# Reshaping a minibinder for translation initiation factor 1A

The target is translation initiation factor 1A, a protein that helps start protein synthesis in the salt-loving archaeon Haloarcula marismortui.

Target sequence: MSDNDSRKNLRMPEEDEVFAVVMDMLGANRVKVRCMDGVERTARIPGKMQKRIWIREDDVVLVEPWDWQDEKADITWRYEKQDADQLREEGHIQE

Starting minibinder, 92 residues: QIRRFRDGDNLWYSISLGLFDDDAPGFDEDVEELMQKMEELAEAGDIEAAFEAALRFRRRNAGSDSYLTANIVRDEDGEYNVFMTSVRIRSR

The predicted pose of the binder on its target:
Amino acid sequence: MSDNDSRKNLRMPEEDEVFAVVMDMLGANRVKVRCMDGVERTARIPGKMQKRIWIREDDVVLVEPWDWQDEKADITWRYEKQDADQLREEGHIQE
Amino acid sequence: QIRRFRDGDNLWYSISLGLFDDDAPGFDEDVEELMQKMEELAEAGDIEAAFEAALRFRRRNAGSDSYLTANIVRDEDGEYNVFMTSVRIRSR
């Protein structure tokens, strides 16, 4: 129904990425995330991601699970609020 | 209290800012402005001044809904990056 530009510009997960929701801060650079593949992970905030980034509870992020420790992941992308709302509206994020 | 720790080759500096009302009009823009200012000060070599800016921001914006932590990270290339993290006190 809605055909606005934000829908066309919405980043989708790459092959090794999954959607996740930020649940809690476990430390300065560790974040508990609930991933849409059904796994709860401890995600690392990479020190060299962007010059400035703000991670909040309930943010929708992309994470890349570690190959050798599936319960851990790196955060690879943080969605802006508008895009996260669109992802929820379209059914990509389970409550 | 500024907390210092390493994660791999990265050196993190962290300070708790306490509670804010993160749904106030203009709050997101104000936080982005703070982070930019902190980055500029950290790149100039003045980590203390960067966190002074964060503490001044706290005085102006105190609230009750979200707990914020300000971080400056020195990466393996010696560049400084600014990370803000926050979590709501009440779930959902």

The site centers on the target strand running from R52 to I55, with its aromatic W54. Target K48, K51, R52 and R56 supply positive charge, while target M25 and I45 offer nonpolar surface. The binder pairs its fourth strand with this target strand and lays its first helix against target R52 and W54.

All structures and binding outcomes here come from computer prediction, not laboratory measurement. Residues below belong to the binder unless marked as the target's.

## Round 1: V73N + S86I

For the binder carrying V73N + S86I, predicted association is disfavored relative to the starting design. V73 originally touches target G47, and S86 hydrogen-bonds to target W54. Isoleucine has no hydroxyl for that bond, which may matter, but the variant cannot be placed reliably on the target.

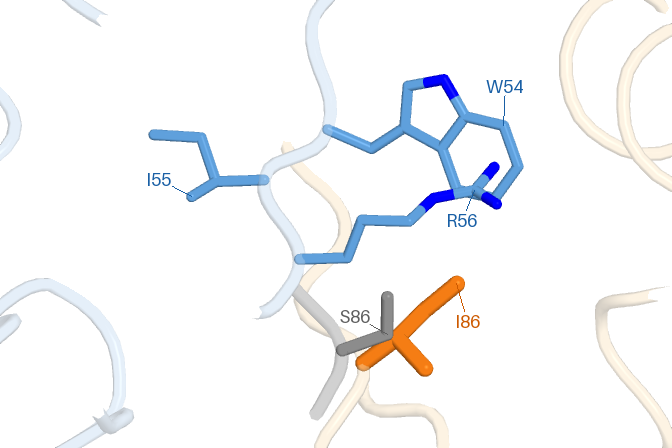
S86I beside target W54, I55 and R56, with the old side chain gray, the new one orange and target residues blue. Dashes in these pictures mark polar contacts in a single prediction; the text counts only contacts that most of the models share.

## Round 2: W12Q + F27I + E79Y + M84W

The computed outcome for these replacements, compared with the start, is a large loss. They alter W12's contact with target N29 and I45, E79's salt bridge to target K51, and the F27 and M84 packing around target W54. With no dependable new structure, the cause stays open.

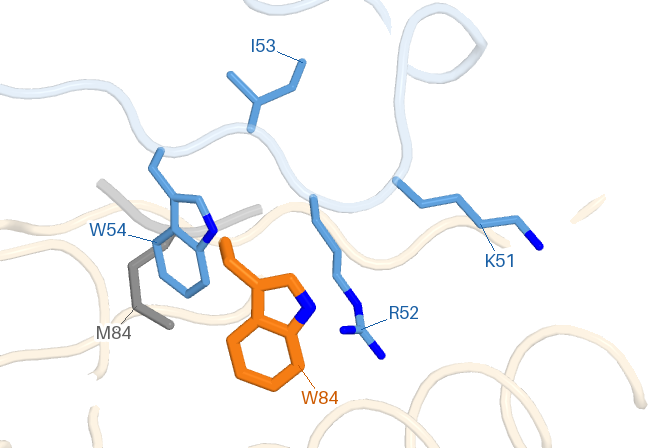
M84W with target K51, R52, I53 and W54.

## Round 3: Q36D + N71F + T85P + V87R

This combination is flagged for a predicted affinity loss. In the start, Q36 meets target R52, T85 and V87 meet target M25, and N71 has no lasting partner. The new arrangement is uncertain, though proline lacks a backbone NH and could distort the pairing strand.

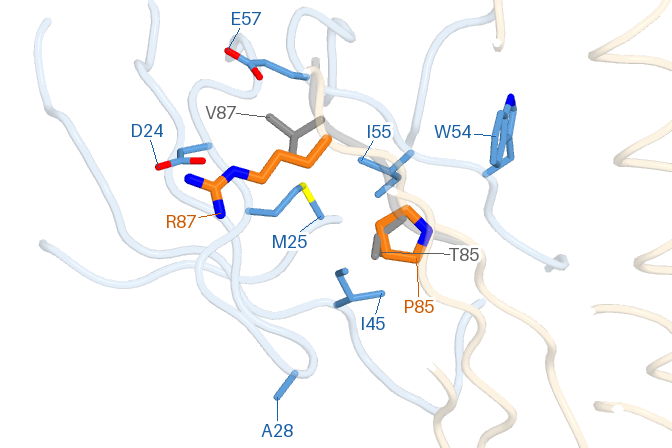
V87R and T85P near target D24, M25, I45 and E57.

## Round 4: F5W + S14I + N81D + F83T

With these replacements present, the binder's hold is expected to loosen, and no clear binding geometry emerges. F5 originally touches target A28, N81 hydrogen-bonds to the target's G47 backbone, and F83 nestles among target I45, G47, M49 and I53. Small, polar threonine may cover that greasy patch poorly.

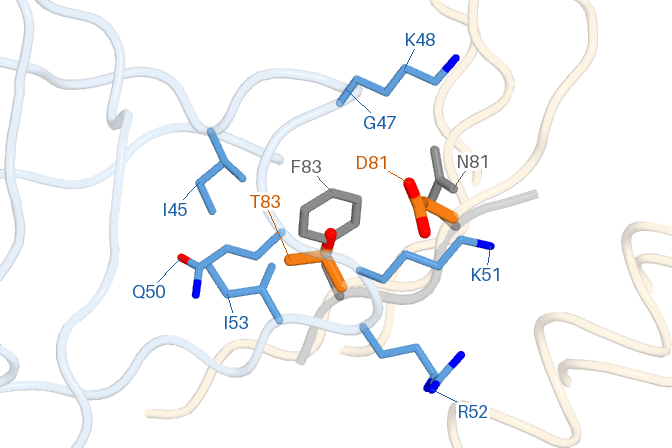
F83T and N81D near target I45, G47, K51 and I53.

## Round 5: M35L + Q36D + E43Q + S86L

The predicted outcome here is a large loss of affinity. M35 and Q36 normally lean on target R52. E43Q removes a charge paired with target K51, and S86L removes the hydroxyl facing target W54. Any of these could contribute, since the complex is left unresolved.

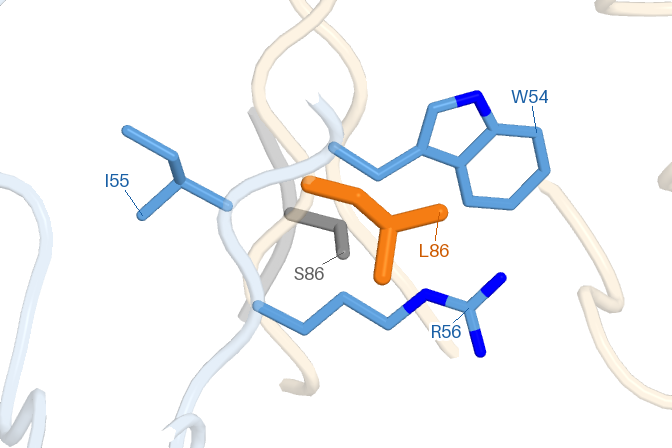
S86L with target W54, I55 and R56.

## Round 6: F5Y + M84L + S86T + V87R

Once these replacements are made, the modelled interaction is probably undermined. L84 and T86 preserve the strand pairing and the contacts with target W54. However, Y5 loses touch with target A28, and R87 trades packing against target M25 and E57 for a salt bridge to target D24, perhaps a poor exchange.

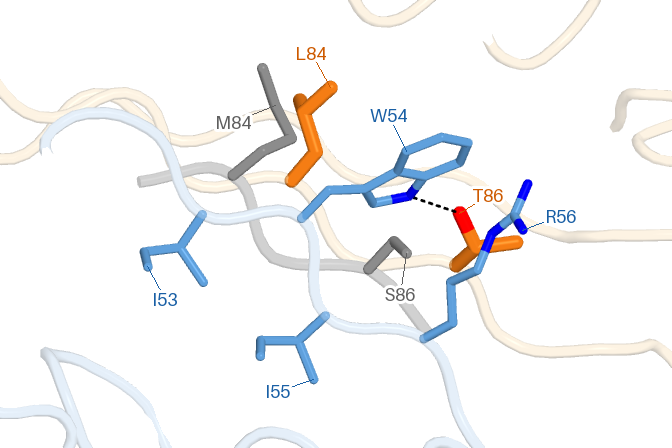
S86T and M84L beside target I53, W54, I55 and R56.

## Round 7: N81S + M84V + R88M + R92Y

For this variant, computed association is less favorable than the start's. V84 and M88 keep their backbone hydrogen bonds, and position 92 is peripheral either way. The shorter S81 no longer bonds to target G47, and V73 loses that same partner, so weaker anchoring on this loop is a plausible cause.

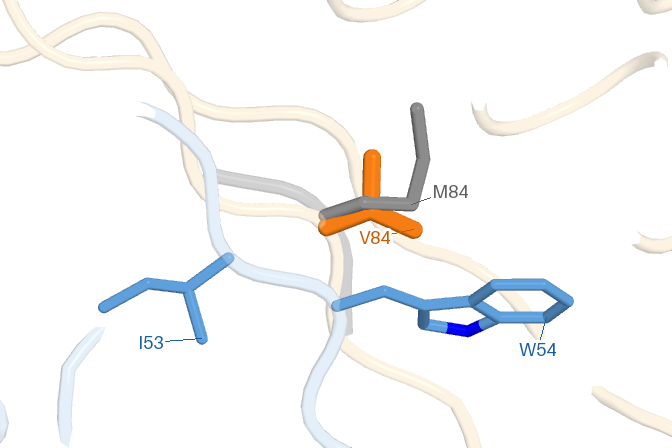
M84V against target I53 and W54.

## Round 8: M35E + E43Q + D75W + T85F

Against the start, the predicted result is a large loss, with no trustworthy placement. The original residues all engage the target: M35 at its R52 and W54, E43 at its K51, D75 at its K48 and T85 at its M25. Added bulk and rearranged charge are both suspects.

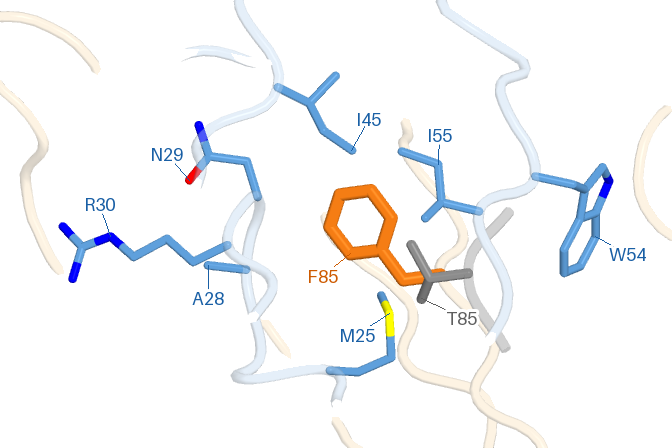
T85F near target M25, A28, N29 and I45.

## Round 9: F5Y + N10Q + D28E + Q36E

The prediction flags this set as an affinity loss. Beforehand, F5 touches target A28, N10 grazes target G47, D28 pairs with target R56 and Q36 meets target R52. The replacements are chemically mild and the new geometry is uncertain, so the contacts do not explain the result.

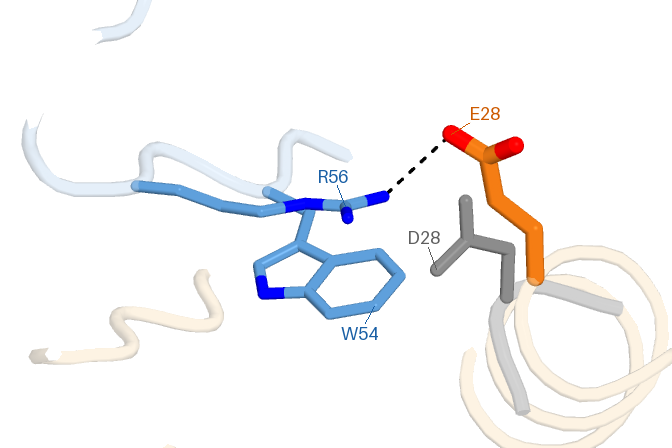
D28E beside target W54 and R56.

## Round 10: W12Q + V31F + V73H + N81L

With this set in place, the modelled hold loosens sharply. W12Q removes a broad ring from target N29 and I45, while N81L removes the amide that bonds to target G47. Larger residues at 31 and 73 might also crowd target W54 and G47, though no reliable structure confirms it.

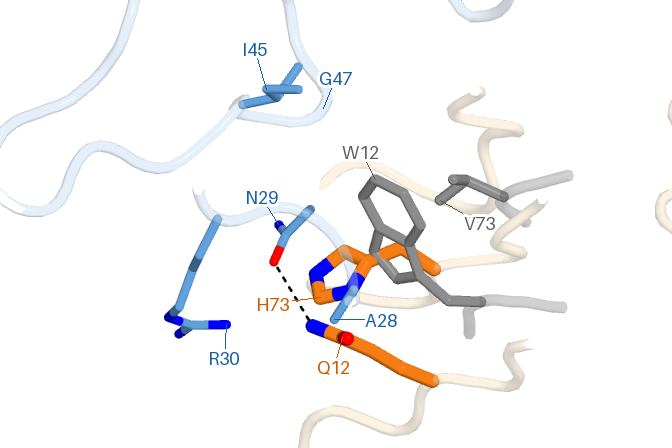
W12Q and V73H near target A28, N29, I45 and G47.

## Round 11: D28L + V87N

For D28L + V87N, the predicted outcome is a large gain of affinity. L28 stays against target W54 while giving up the salt bridge to target R56, and L68 now reaches that tryptophan too. N87 keeps valine's contact with target M25 and adds hydrogen bonds to target D24 and the M25 backbone.

An amide may suit this partly polar spot better than valine, though neither replacement is tested alone. Both carry forward as the best design so far.

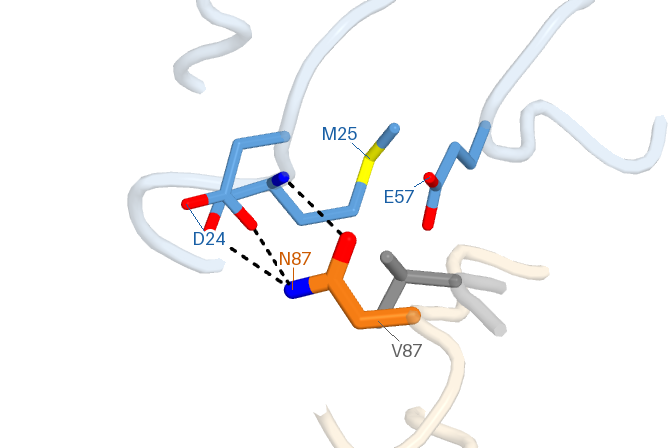
V87N with target D24, M25 and E57.

## Round 12: Q36E + F83I

Once Q36E + F83I is made, the computed interaction stays about as strong as in the best design so far. E36 makes fuller contact with target R52, while I83 keeps target I45 and I53 but loses M49. An aromatic ring seems dispensable here. The pair is not kept.

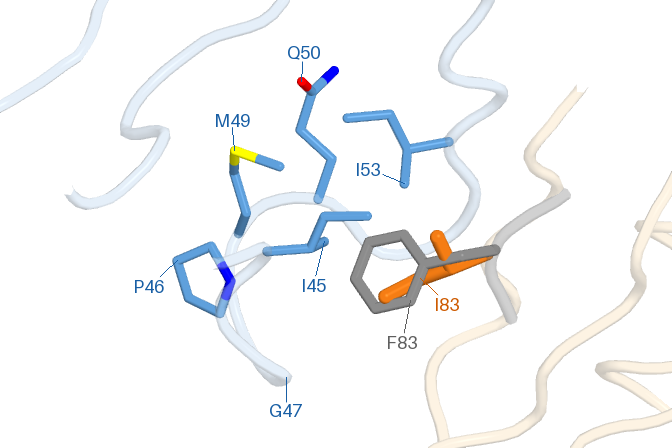
F83I among target I45, G47, M49 and I53.

## Round 13: N10H + W12S + M84L + N87I

For the binder carrying these replacements, predicted association is strongly disfavored, and its position on the target is unclear. N10 is marginal beforehand, and M84 lies against target W54. Likelier culprits are W12S, which strips a ring from target A28, N29 and I45, and N87I, which removes the hydrogen-bonding amide.

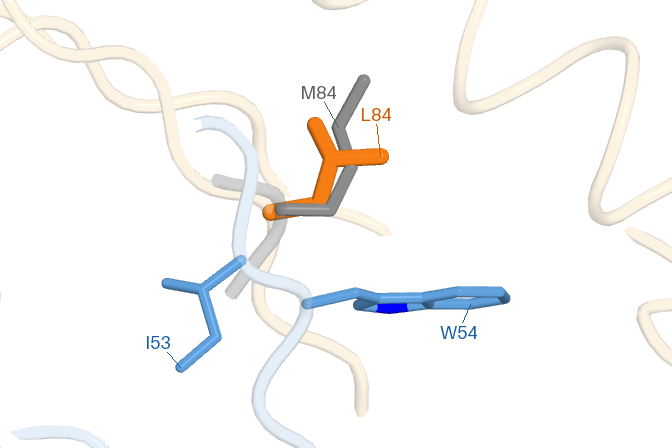
M84L beside target I53 and W54.

## Round 14: D22E + L28E

Compared with the best design so far, the computed outcome for D22E + L28E is a wash. Both glutamates touch target W54 and form salt bridges with target R56. Meanwhile, L68 leaves target W54 and N81 loses contacts with target Q50 and K51, possibly cancelling the benefit. Neither replacement is adopted here.

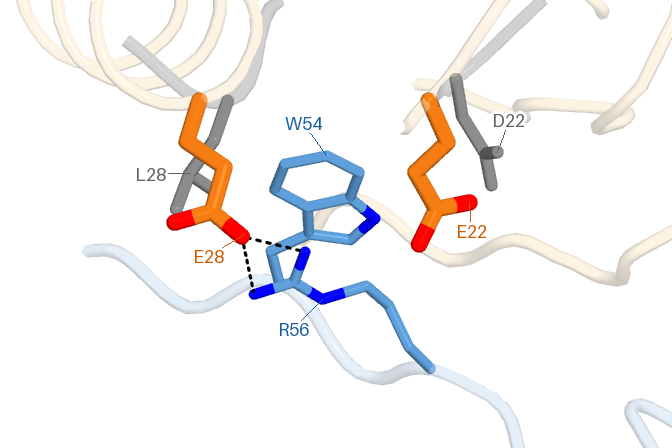
L28E and D22E with target W54 and R56.

## Round 15: S16E + T85I

This pair is flagged as leaving predicted affinity about unchanged. Position 16 has no stable target contact before or after. I85 extends threonine's contact with target M25 to target I45, but hydrogen bonds from V82 and N87 to the target backbone drop away. The best design so far stands.

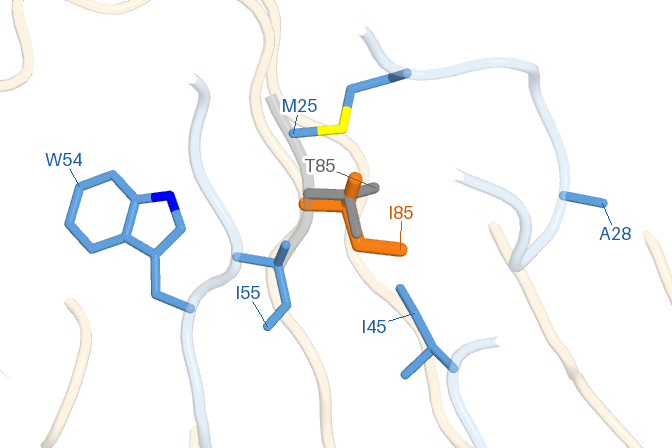
T85I near target M25, A28 and I45.

## Round 16: D22E + Y80W + F83I + T85I

With all of these present, the hold is expected to tighten slightly. The longer E22 reaches target R56 for a salt bridge, I83 and I85 share target I45, and W80 retains tyrosine's backbone bond to target K51. E39 loses its bridge to that lysine, perhaps limiting the gain. The whole set carries forward.

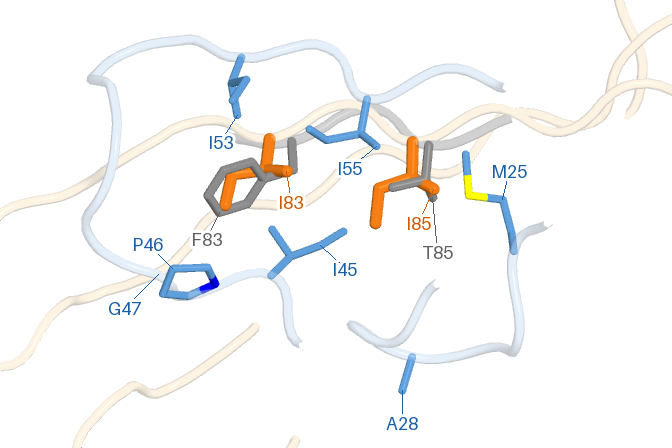
F83I and T85I among target M25, I45, G47 and I53.

## Round 17: Q36E + E39L

The prediction for Q36E + E39L is essentially no change in affinity. E36 rests against target R52 as glutamine does. L39 still touches target K51 and R52 but cannot form a salt bridge, a loss that added packing by M35, L68 and N81 may offset. The pair is set aside.

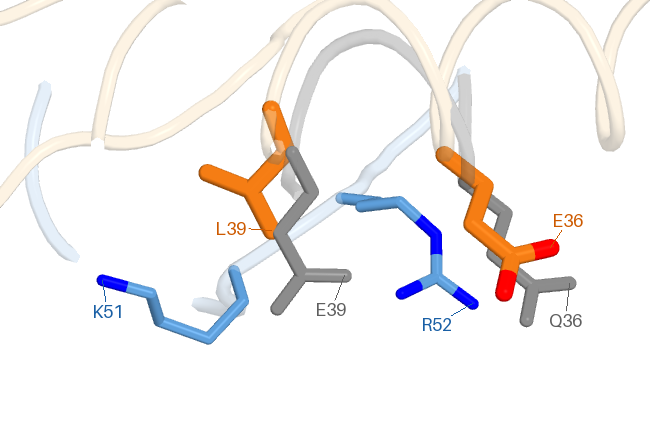
E39L and Q36E beside target K51 and R52.

## Round 18: F27I + L28E + V31I + Q36E

Once these replacements are made, the modelled interaction is strengthened. E28 adds a salt bridge to target R56, and E36 adds one to target R52. Around target W54, I31 maintains contact and I27 withdraws, while F20 and E22 move in.

Better charge matching may help, but L28E and Q36E also appear in neutral rounds, so any benefit seems to depend on their surroundings. The full set is kept.

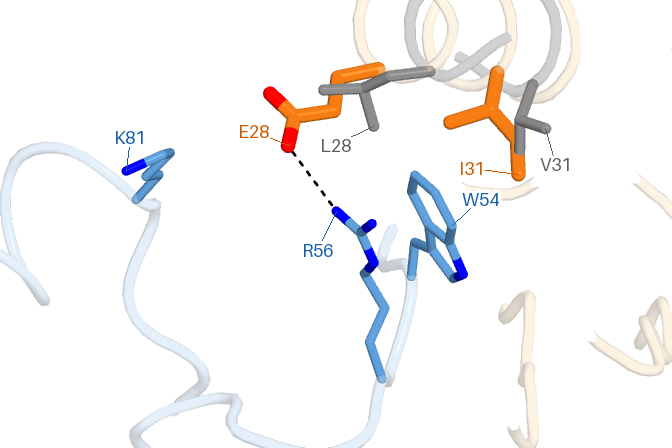
L28E and V31I with target W54, R56 and K81.

## Round 19: M84F + I85F + S86T + N87R

For this binder, predicted association is disfavored relative to the best design so far. F84 and T86 maintain the strand pairing, F85 reaches target N29, and R87 bridges to target D24. Yet F20 leaves target W54 and R90 loses its bridge to target E57, suggesting that the bulkier strand unsettles nearby contacts.

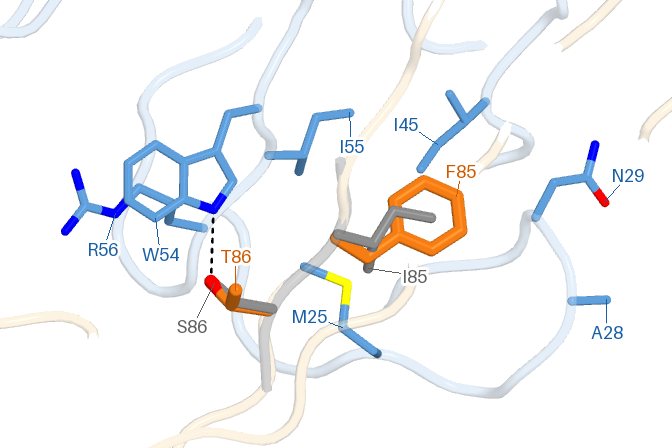
I85F and S86T near target M25, N29, I45 and W54.

## What this target wants from a binder

The overall best is the round 18 design, predicted to bind far better than the start. Its net replacements are D22E + F27I + D28E + V31I + Q36E + Y80W + F83I + T85I + V87N.

Final sequence: QIRRFRDGDNLWYSISLGLFDEDAPGIEEDIEELMEKMEELAEAGDIEAAFEAALRFRRRNAGSDSYLTANIVRDEDGEWNVIMISNRIRSR

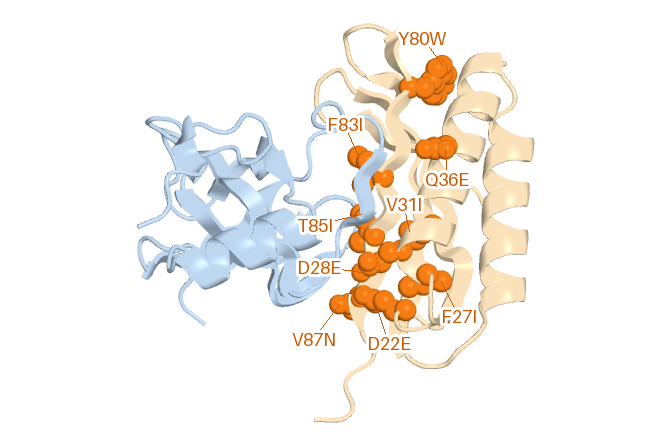
The final complex, with the target pale blue, the binder pale orange and side chains that differ from the start as orange spheres.

The predictions favor a paired strand, with positions 80, 82, 84 and 86 bonding to the target backbone at or beside its central strand. Along it, they favor N81's amide at target G47, and flexible M84 and small, hydroxyl-bearing S86 at target W54. Isoleucines suit 83 and 85, over target I45, I53 and M25. Asparagine at 87 accompanies the largest predicted gain, although its hydrogen bonds do not persist in the final model.

Around the strand, the favored design keeps W12's ring against target N29 and I45, and nonpolar F20 and I31 against target W54. Acidic side chains answer the basic rim: 22 and 28 face target R56, while 32, 36 and 39 face target R52, 77 faces target K48 and 79 faces target K51.

The predictions discourage shrinking W12, replacing N81, M84 or S86, putting proline or phenylalanine at 85, and putting arginine at 87. Each of these is tried only alongside other replacements, so the warnings reflect patterns across variants, with no single replacement shown to be the cause.